# Designing a minibinder for uridylate kinase

Our target is uridylate kinase from Magnetococcus marinus.

Target sequence: MDVARAKRVLLKLSGEALMGEQAYGIAPEFLSYLVEEVQSAIALDIELALVIGGGNIFRGISGSANGMGRTRADQMGMLATVINGLALQSALMLSGTEAVVQTALEMPRVAEPFDHDSAKSHMKQGRVVIFVAGTGNPFFTTDTAAALRACEIEADLLLKATKVDGVYDSDPVKNPKAKRFETLTYHEVLTKNLKVMDMTAITLCRENHIPIGVFSIFERGALTAVLRGEPKATIIEERKE

Starting binder: QKFFDDDFPPDLILEAWIEGDFEDAFLAAYEHLEAGGTEEEAIMIILEAFREEIREVARRRAQ

Co-folded model of the target and the binder:
């Protein structure tokens, strides 16, 4: 795929990224930075949606809820994503960018429900759409939620924002000679057990032909560079063997 | 955002998001779910605590 031709993009961001260097919550400097990066993407005429995790809110809460079963923990995590989505919406609106939060859970007093037609309509009108509450079901990761939403809105590209600027053949923190892949196939990711996204997310993107870009959100301007087709990401897509 | 539409300017909402500590509210939401409550009821517990944080930010600015 020619990444520079992507029009509709879904950006997946971990909740932990919102912490910046804090141990919990939302770092105002990172939130301001993220708003700038989003605005730069919109200035390129990109239709942008986001999925944000909740680990900065829920996982930072004390062990008072220790012993919580997996189903309940996942429910609490989904609620934490709603907090992050509303915070990002407020920050975007304050900076003059229209943003809509859509939720996978029934909470009409809080946000509109996820709907793929209305999501696409919002984006065509220049609004950022923020998807919260994951899939609405426990046991699915936020990466799988991002893959699902990308399929449903017919995104051209799913971008996963990470701390590292792509996928490497070995851990680049421990091995300075590790080499970044410019491209990978879905098959290579799955068979080499490369830690990009969970297997469900990768398989869903493969079956629906959604390319995945992996890049560092912490490198200023990297989102815009990727969207212009600069080699700032690893691109995972269907290719000949 | 339906919950915040009428009463609070965006900069107060954002300050409260950034400065709030919602651990007790999340615990209360968890207990509500354990008692058979709904996800909307649980998130409303958290958001009402957050609304109180917005009011406290507003009071501090008025002083």
């Amino acid at each position: 795929m020619d990444v520079a031709r992507a029009k509709r993009v879904l950006l997946k961001l971990s909740g932990e990224a919102l912490m910046g260097e804090q141990a919990y919550g939302i770092a105002p400097e990172f939130l301001s930075y993220l708003v700038e990066e989003v605005q730069s993407a919109i200035a390129l005429d990109i239709e942008l949606a986001l999925v944000i995790g909740g680990g900065n809110i829920f996982r930072g809460i004390s062990g008072s809820a220790n012993g919580m079963g997996r189903t309940r923990a996942d429910q609490m995590g989904m609620l934490a994503t709603v907090i992050n989505g509303l915070a990002l919406q407020s920050a975007l609106m304050l900076s003059g960018t229209e943003a809509v939060v859509q939720t996978a859970l029934e909470m009409p007093r809080v946000a509109e429900p996820f709907d793929h037609d209305s999501a696409k309509s919002h984006m065509k009108q220049g609004r950022v759409v923020i998807f919260v509450a994951g899939t609405g079901n426990p046991f699915f990761t936020t990466d799988t939620a991002a893959a699902l939403r990308a399929c449903e809105i017919e995104a051209d590209l799913l971008l996963k924002a990470t701390k590292v600027d792509g996928v490497y053949d070995s851990d680049p923190v421990k091995n300075p000679k590790a080499k970044r892949f410019e491209t990978l196939t879905y098959h290579e990711v799955l068979t080499k057990n490369l830690k990009v996204m969970d297997m469900t997310a990768i398989t869903l993107c493969r079956e629906n032909h959604i390319p995945i870009g992996v890049f560092s959100i912490f490198e200023r301007g990297a989102l815009t560079a990727v969207l212009r087709g600069e080699p700032k990401a690893t691109i995972i897509e269907e290719r000949k063997e | 955002q339906k919950f915040f539409d009428d009463d609070f300017p965006p900069d107060l909402i954002l300050e409260a998001w950034i400065e709030g500590d919602f651990e007790d509210a999340f615990l209360a939401a968890y207990e509500h779910l354990e008692a058979g409550g709904t996800e909307e009821e649980a998130i409303m517990i958290i958001l009402e605590a957050f609304r109180e944080e917005i009011r406290e930010v507003a009071r501090r600015r008025a002083q």

Every structure and every effect on binding that we discuss is a computed prediction, and none has been measured.

## 1. Phe26Tyr

With the starting design as our baseline, we begin with Phe26Tyr in the binder's second helix. The phenylalanine sits among the target's Ile57, Ile61, Met76, Leu79, Ala80 and Ile83.

Once this change is made, binding is expected to stay about level with the baseline. Tyrosine keeps most of those neighbours, trades Leu79 for Phe58, and hydrogen-bonds to the backbone of Met76. That bond may only repay the cost of burying a hydroxyl. We keep phenylalanine.

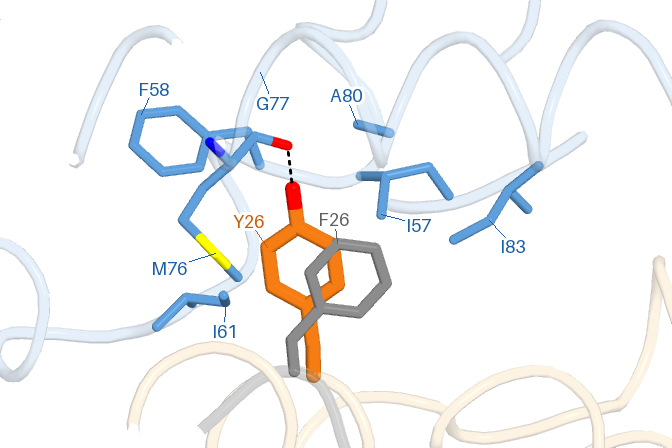
Phe26Tyr, with the old side chain gray, the new one orange, and target residues including Phe58, Met76 and Ile83 blue. Throughout, dashed lines are the polar contacts of just the one model drawn; the discussion ignores those that don't recur across predictions.

## 2. Leu27Glu

Next door, we try Leu27Glu. The leucine rests against the target's Ser64.

This variant should bind more tightly than the baseline, according to the prediction. The glutamate finds no lasting partner, although the binder's Leu14 now reaches the target's Leu94. The contacts offer no clear explanation for the gain. Glu27 joins the baseline.

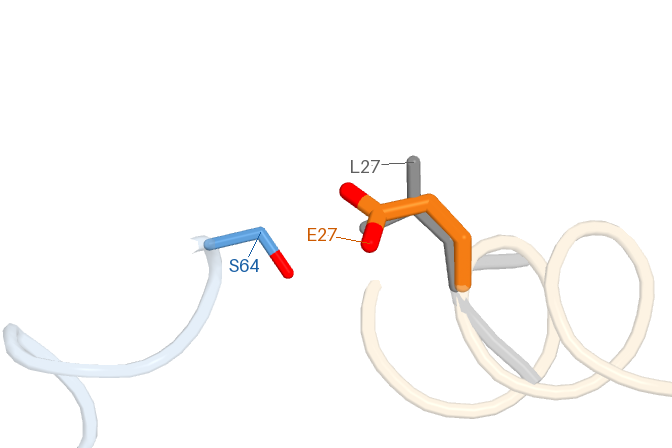
Leu27Glu beside the target's Ser64.

## 3. Met44Leu

Now we move to the third helix for Met44Leu. The methionine lies against the target's Arg109.

The computed verdict is neutral for binding. Leucine meets the same arginine, which suggests that either nonpolar side chain can cover this spot. Met44 stays.

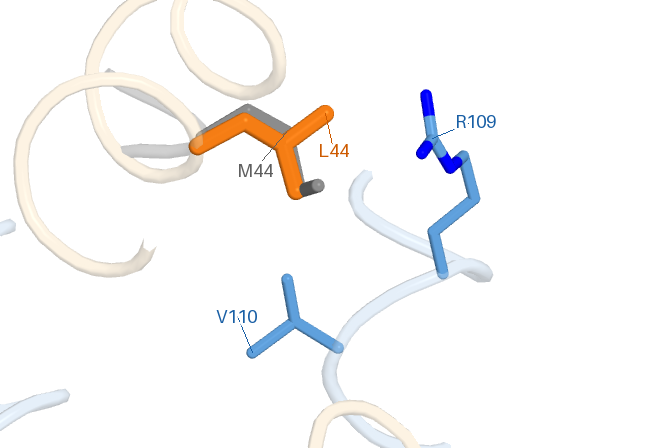
Met44Leu with the target's Arg109 and Val110.

## 4. Trp17Ile, Phe26Trp and Ile43Met

This step makes a change in each helix: Trp17Ile, Phe26Trp and Ile43Met. Trp17 touches the target's Ile83, Leu86 and Ala87 and hydrogen-bonds to Ser90. Phe26 occupies its nonpolar pocket, and Ile43 meets the target's Leu79, Val82 and Met107.

The prediction flags a probable loss of affinity. Ile17 gives up the target's Ile83 and Ser90, while Trp26 adds the target's Ile61 and Met43 reaches its Ile83. We cannot assign blame from this step alone, and we carry none of the changes forward.

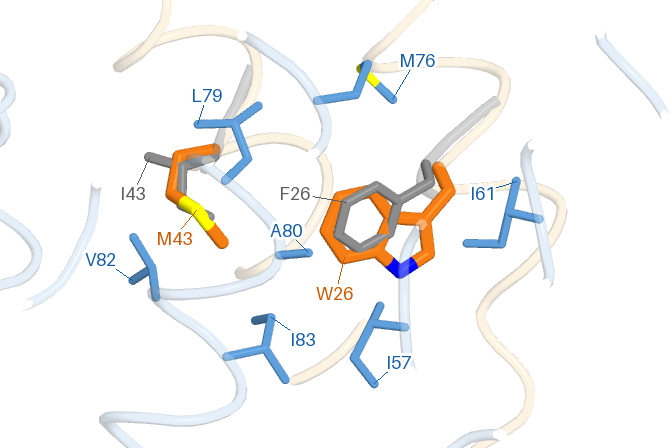
Phe26Trp and Ile43Met among target residues including Ile61, Leu79, Val82 and Ile83.

## 5. Phe26Trp

Let's take Phe26Trp by itself. In this baseline, the phenylalanine touches the target's Ile57, Met76, Leu79, Ala80 and Ile83.

The change is predicted to be unfavorable for binding. Tryptophan keeps those neighbours and adds Ile61, but look at the binder's first helix: Trp17 loses the target's Leu86 and Ser90, and Leu14 loses the target's Leu94. Perhaps, in this sequence, the larger ring fits at that helix's expense. The baseline stands.

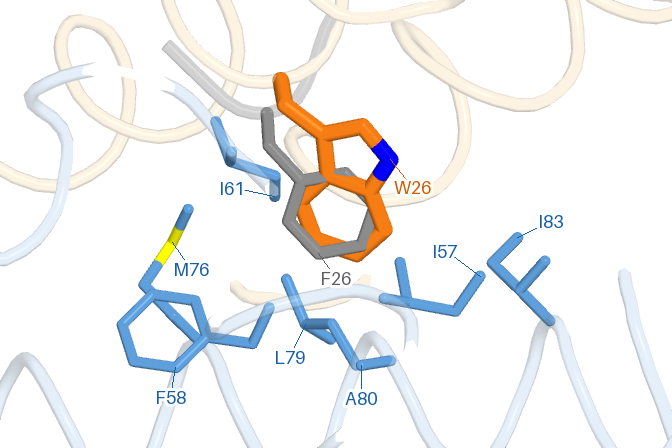
Phe26Trp amid target residues including Ile57, Ile61, Met76 and Ile83.

## 6. Trp17Ile

Now consider Trp17Ile alone. Recall that the tryptophan lies across the target's Ile83, Leu86 and Ala87, with a hydrogen bond to Ser90.

This variant loses predicted affinity. Isoleucine holds on to Ile83 and Ala87, but it misses Leu86, and its side chain cannot form a hydrogen bond. As the binder sits here, the smaller residue seems to surrender useful contacts without making up for them. We keep Trp17.

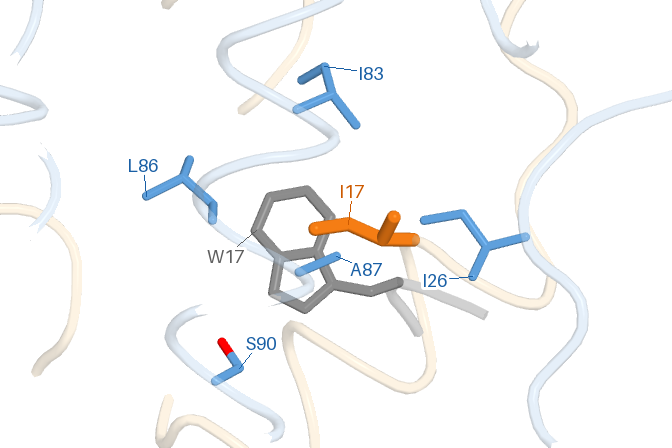
Trp17Ile facing the target's Ile83, Leu86, Ala87 and Ser90.

## 7. Ala42Met

Back in the third helix, we try Ala42Met. The alanine only grazes the target's Leu79.

With methionine in place, binding is expected to decrease, though with some doubt. The longer side chain reaches the target's Met76 and Leu79. Meanwhile, the binder's Phe26 and Tyr30 lose the target's Ile83 and Met76, respectively, and its Leu33 loses a backbone hydrogen bond to the target's Arg72. Methionine may be crowding the second helix, so Ala42 stays.

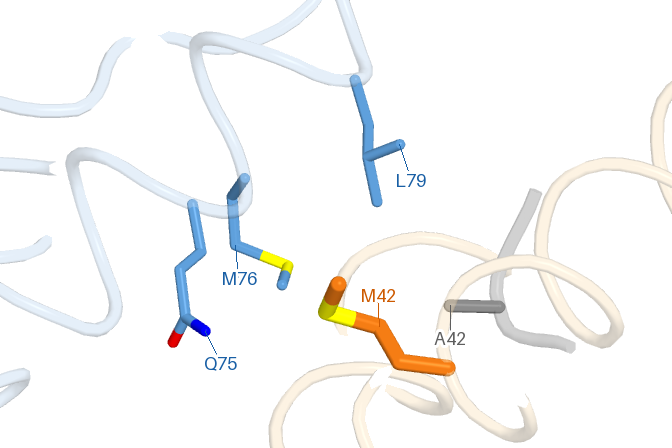
Ala42Met near the target's Gln75, Met76 and Leu79.

## 8. Asp5Leu, Asp11Glu and Phe50Val

Here we combine Asp5Leu in the opening loop, Asp11Glu in the first helix and Phe50Val in the third. Asp11 brushes the target's Leu94, and the other two have no consistent contact.

The variant should bind more tightly than the baseline, as modelled. Glu11 settles against the target's Leu94, Leu5 skims its Leu86, and Val50 stays off the interface. Elsewhere, the binder's Phe3 gains the target's Arg109, Val110 and Ala111, while Trp17 lets go of the target's Leu86 and Ser90. A better-seated opening loop could explain the gain, but we cannot credit any single change. All three enter the baseline.

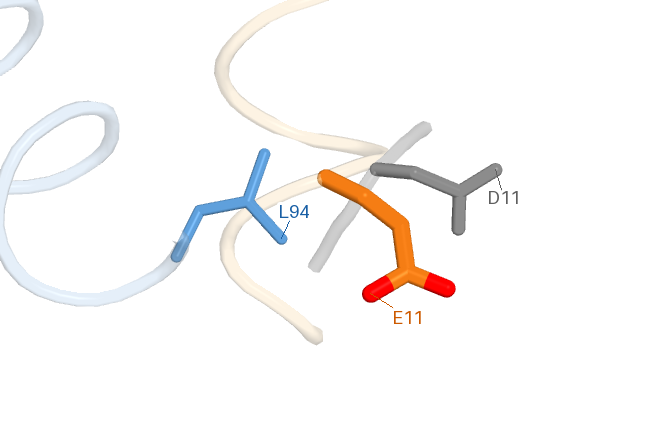
Asp11Glu next to the target's Leu94.

## 9. Ile43Met

We now try Ile43Met alone. This third-helix isoleucine nestles among the target's Leu79, Val82, Ile83 and Met107.

The predicted verdict is neutral. Methionine exchanges Ile83 for Val110 and keeps the rest, so this greasy patch appears to accept either shape. We stay with isoleucine.

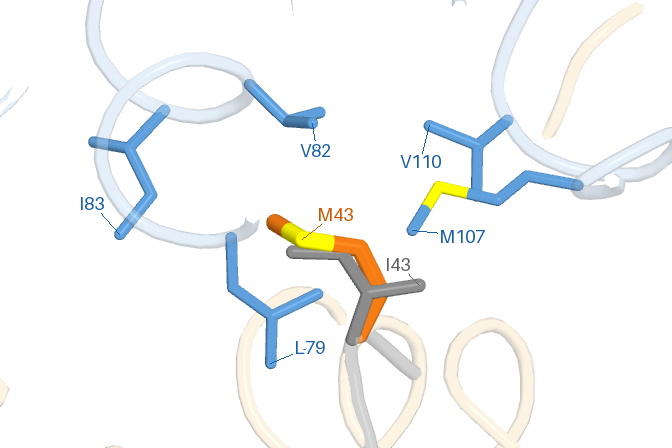
Ile43Met among the target's Leu79, Val82, Ile83, Met107 and Val110.

## 10. Glu34Asp

Glu34Asp shortens an acidic side chain in the second helix. The glutamate forms a salt bridge with the target's Arg72.

The prediction flags this change as making little difference to affinity. Aspartate forms the same bridge, suggesting that either length can deliver the charge. Glu34 remains.

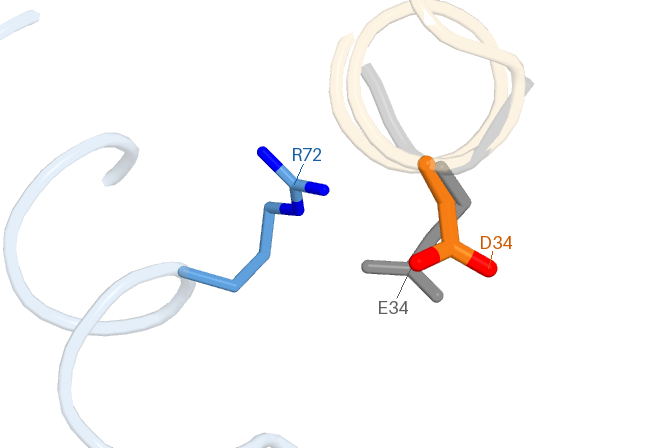
Glu34Asp opposite the target's Arg72.

## 11. Phe3Asp, Phe22Tyr and Met44Leu

This step joins two loop changes, Phe3Asp and Phe22Tyr, with Met44Leu. Phe3 lies along the target's loop from Pro108 to Glu112, Phe22 has no regular partner, and Met44 touches the target's Arg109.

The combination is computed to be unfavorable for binding. Asp3 makes no lasting contact, and the binder's Phe4 loses its backbone hydrogen bond with the target's Arg109. Tyr22 just brushes the target's Tyr24, and Leu44 meets its Arg109 and Val110. Since Met44Leu was neutral earlier, losing the Phe3 ring is a plausible cause, though it is not isolated here. We keep the baseline.

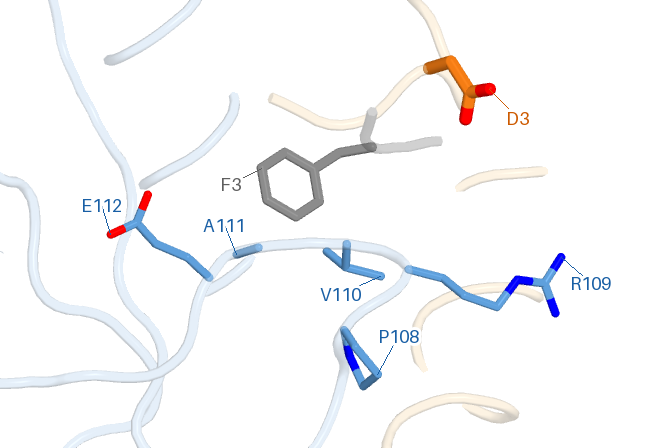
Phe3Asp along the target's loop from Pro108 to Glu112.

## 12. Glu27Leu

Glu27Leu restores the starting residue in the second helix. In the present baseline, the glutamate touches the target's Ile61 and hydrogen-bonds to Ser64.

The variant keeps its predicted affinity. Leucine rests on Ser64, and the binder's Glu23 picks up the target's Ile61, which may compensate. Glutamate's advantage in step 2 thus seems to depend on the surrounding sequence. Glu27 stays.

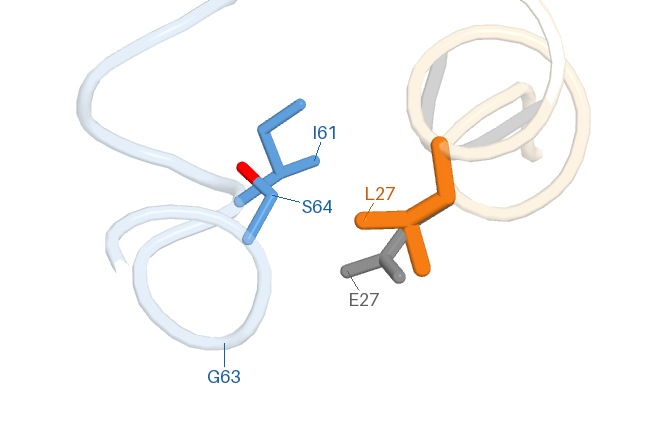
Glu27Leu near the target's Ile61, Gly63 and Ser64.

## 13. Phe26Trp

We apply Phe26Trp to the current baseline, where the phenylalanine touches the target's Ile57, Ile61, Ala80 and Ile83.

Once tryptophan is in, binding is expected to increase slightly. It keeps those contacts and extends to the target's Met76 and Leu79. Compare step 5, where phenylalanine already reached both, and where the binder's Trp17 still had its hydrogen bond to lose. The larger ring may now have more to offer and less to disturb. Trp26 joins the baseline.

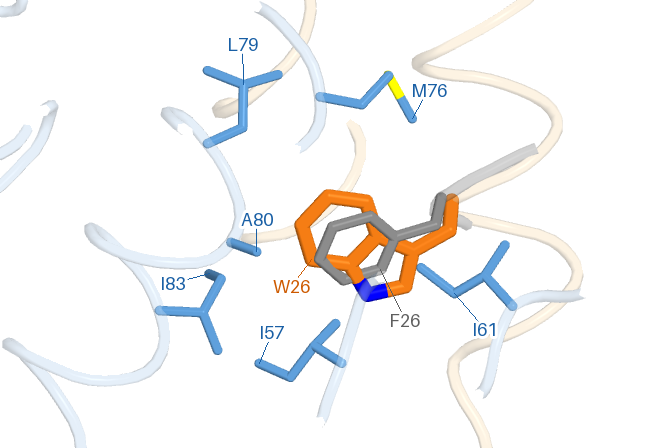
Phe26Trp among the target's Ile57, Ile61, Met76, Leu79, Ala80 and Ile83.

## 14. Trp17Ile

We return to the first helix with Trp17Ile. The tryptophan now touches the target's Ile83 and Ala87.

This variant should, by prediction, bind more tightly than the baseline. Isoleucine meets the target's Leu86 and Ala87, and the binder's Ile18 gains the target's Ile26. Unlike in step 6, there is no bond to the target's Ser90 to sacrifice, and the smaller side chain may let the helix settle closer. We carry Ile17 forward.

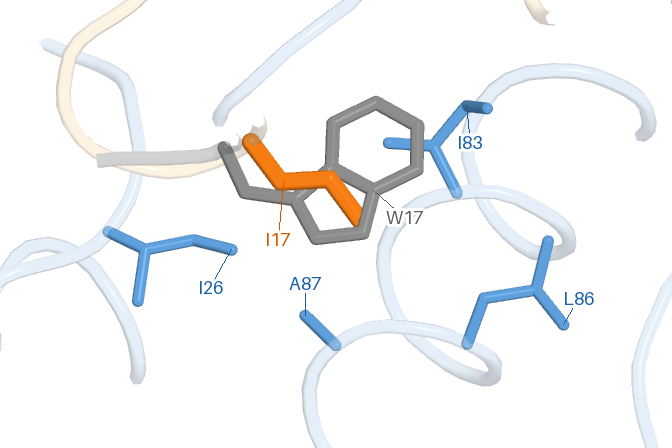
Trp17Ile with the target's Ile26, Ile83, Leu86 and Ala87.

## What this target wants

The best design of the series carries Asp5Leu, Asp11Glu, Trp17Ile, Phe26Trp, Leu27Glu and Phe50Val. It is predicted to bind far better than the start, with a confidently modelled interface.

Final binder: QKFFLDDFPPELILEAIIEGDFEDAWEAAYEHLEAGGTEEEAIMIILEAVREEIREVARRRAQ

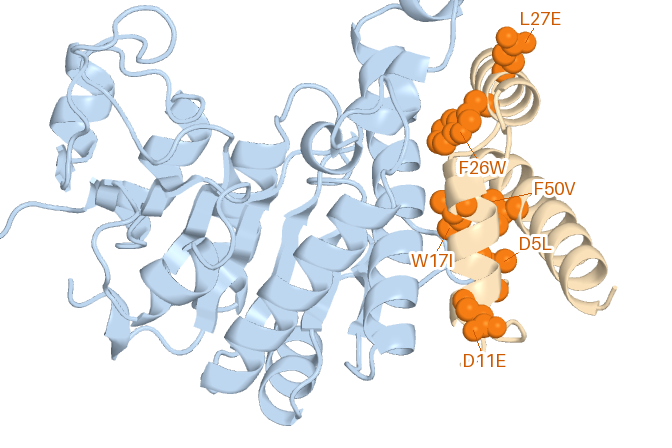
The final complex, with the target pale blue, the binder pale orange, and side chains that differ from the start as orange spheres.

So what do the predictions favor? At the centre, they favor nonpolar side chains: an aromatic ring at binder position 26, in the pocket lined by the target's Ile57, Met76 and Ile83, and isoleucine or methionine at 43. Along the first helix, the binder's Pro10, Leu14, Ile17 and Ile18 extend that nonpolar face.

At the edges, the favored design lays Phe3 along the target's loop around Arg109, with the backbone of Phe4 bonded to that arginine's backbone. An acid of either length at binder position 34 pairs with the target's Arg72.

The predictions argue against the combination that puts aspartate at position 3, and probably against added bulk at 42. They also caution us against judging a change in only one setting. Trp26 and Ile17 each lower predicted binding in an earlier baseline and raise it in a later one, Trp26 only slightly, so the preferred size at these positions depends on the rest of the binder.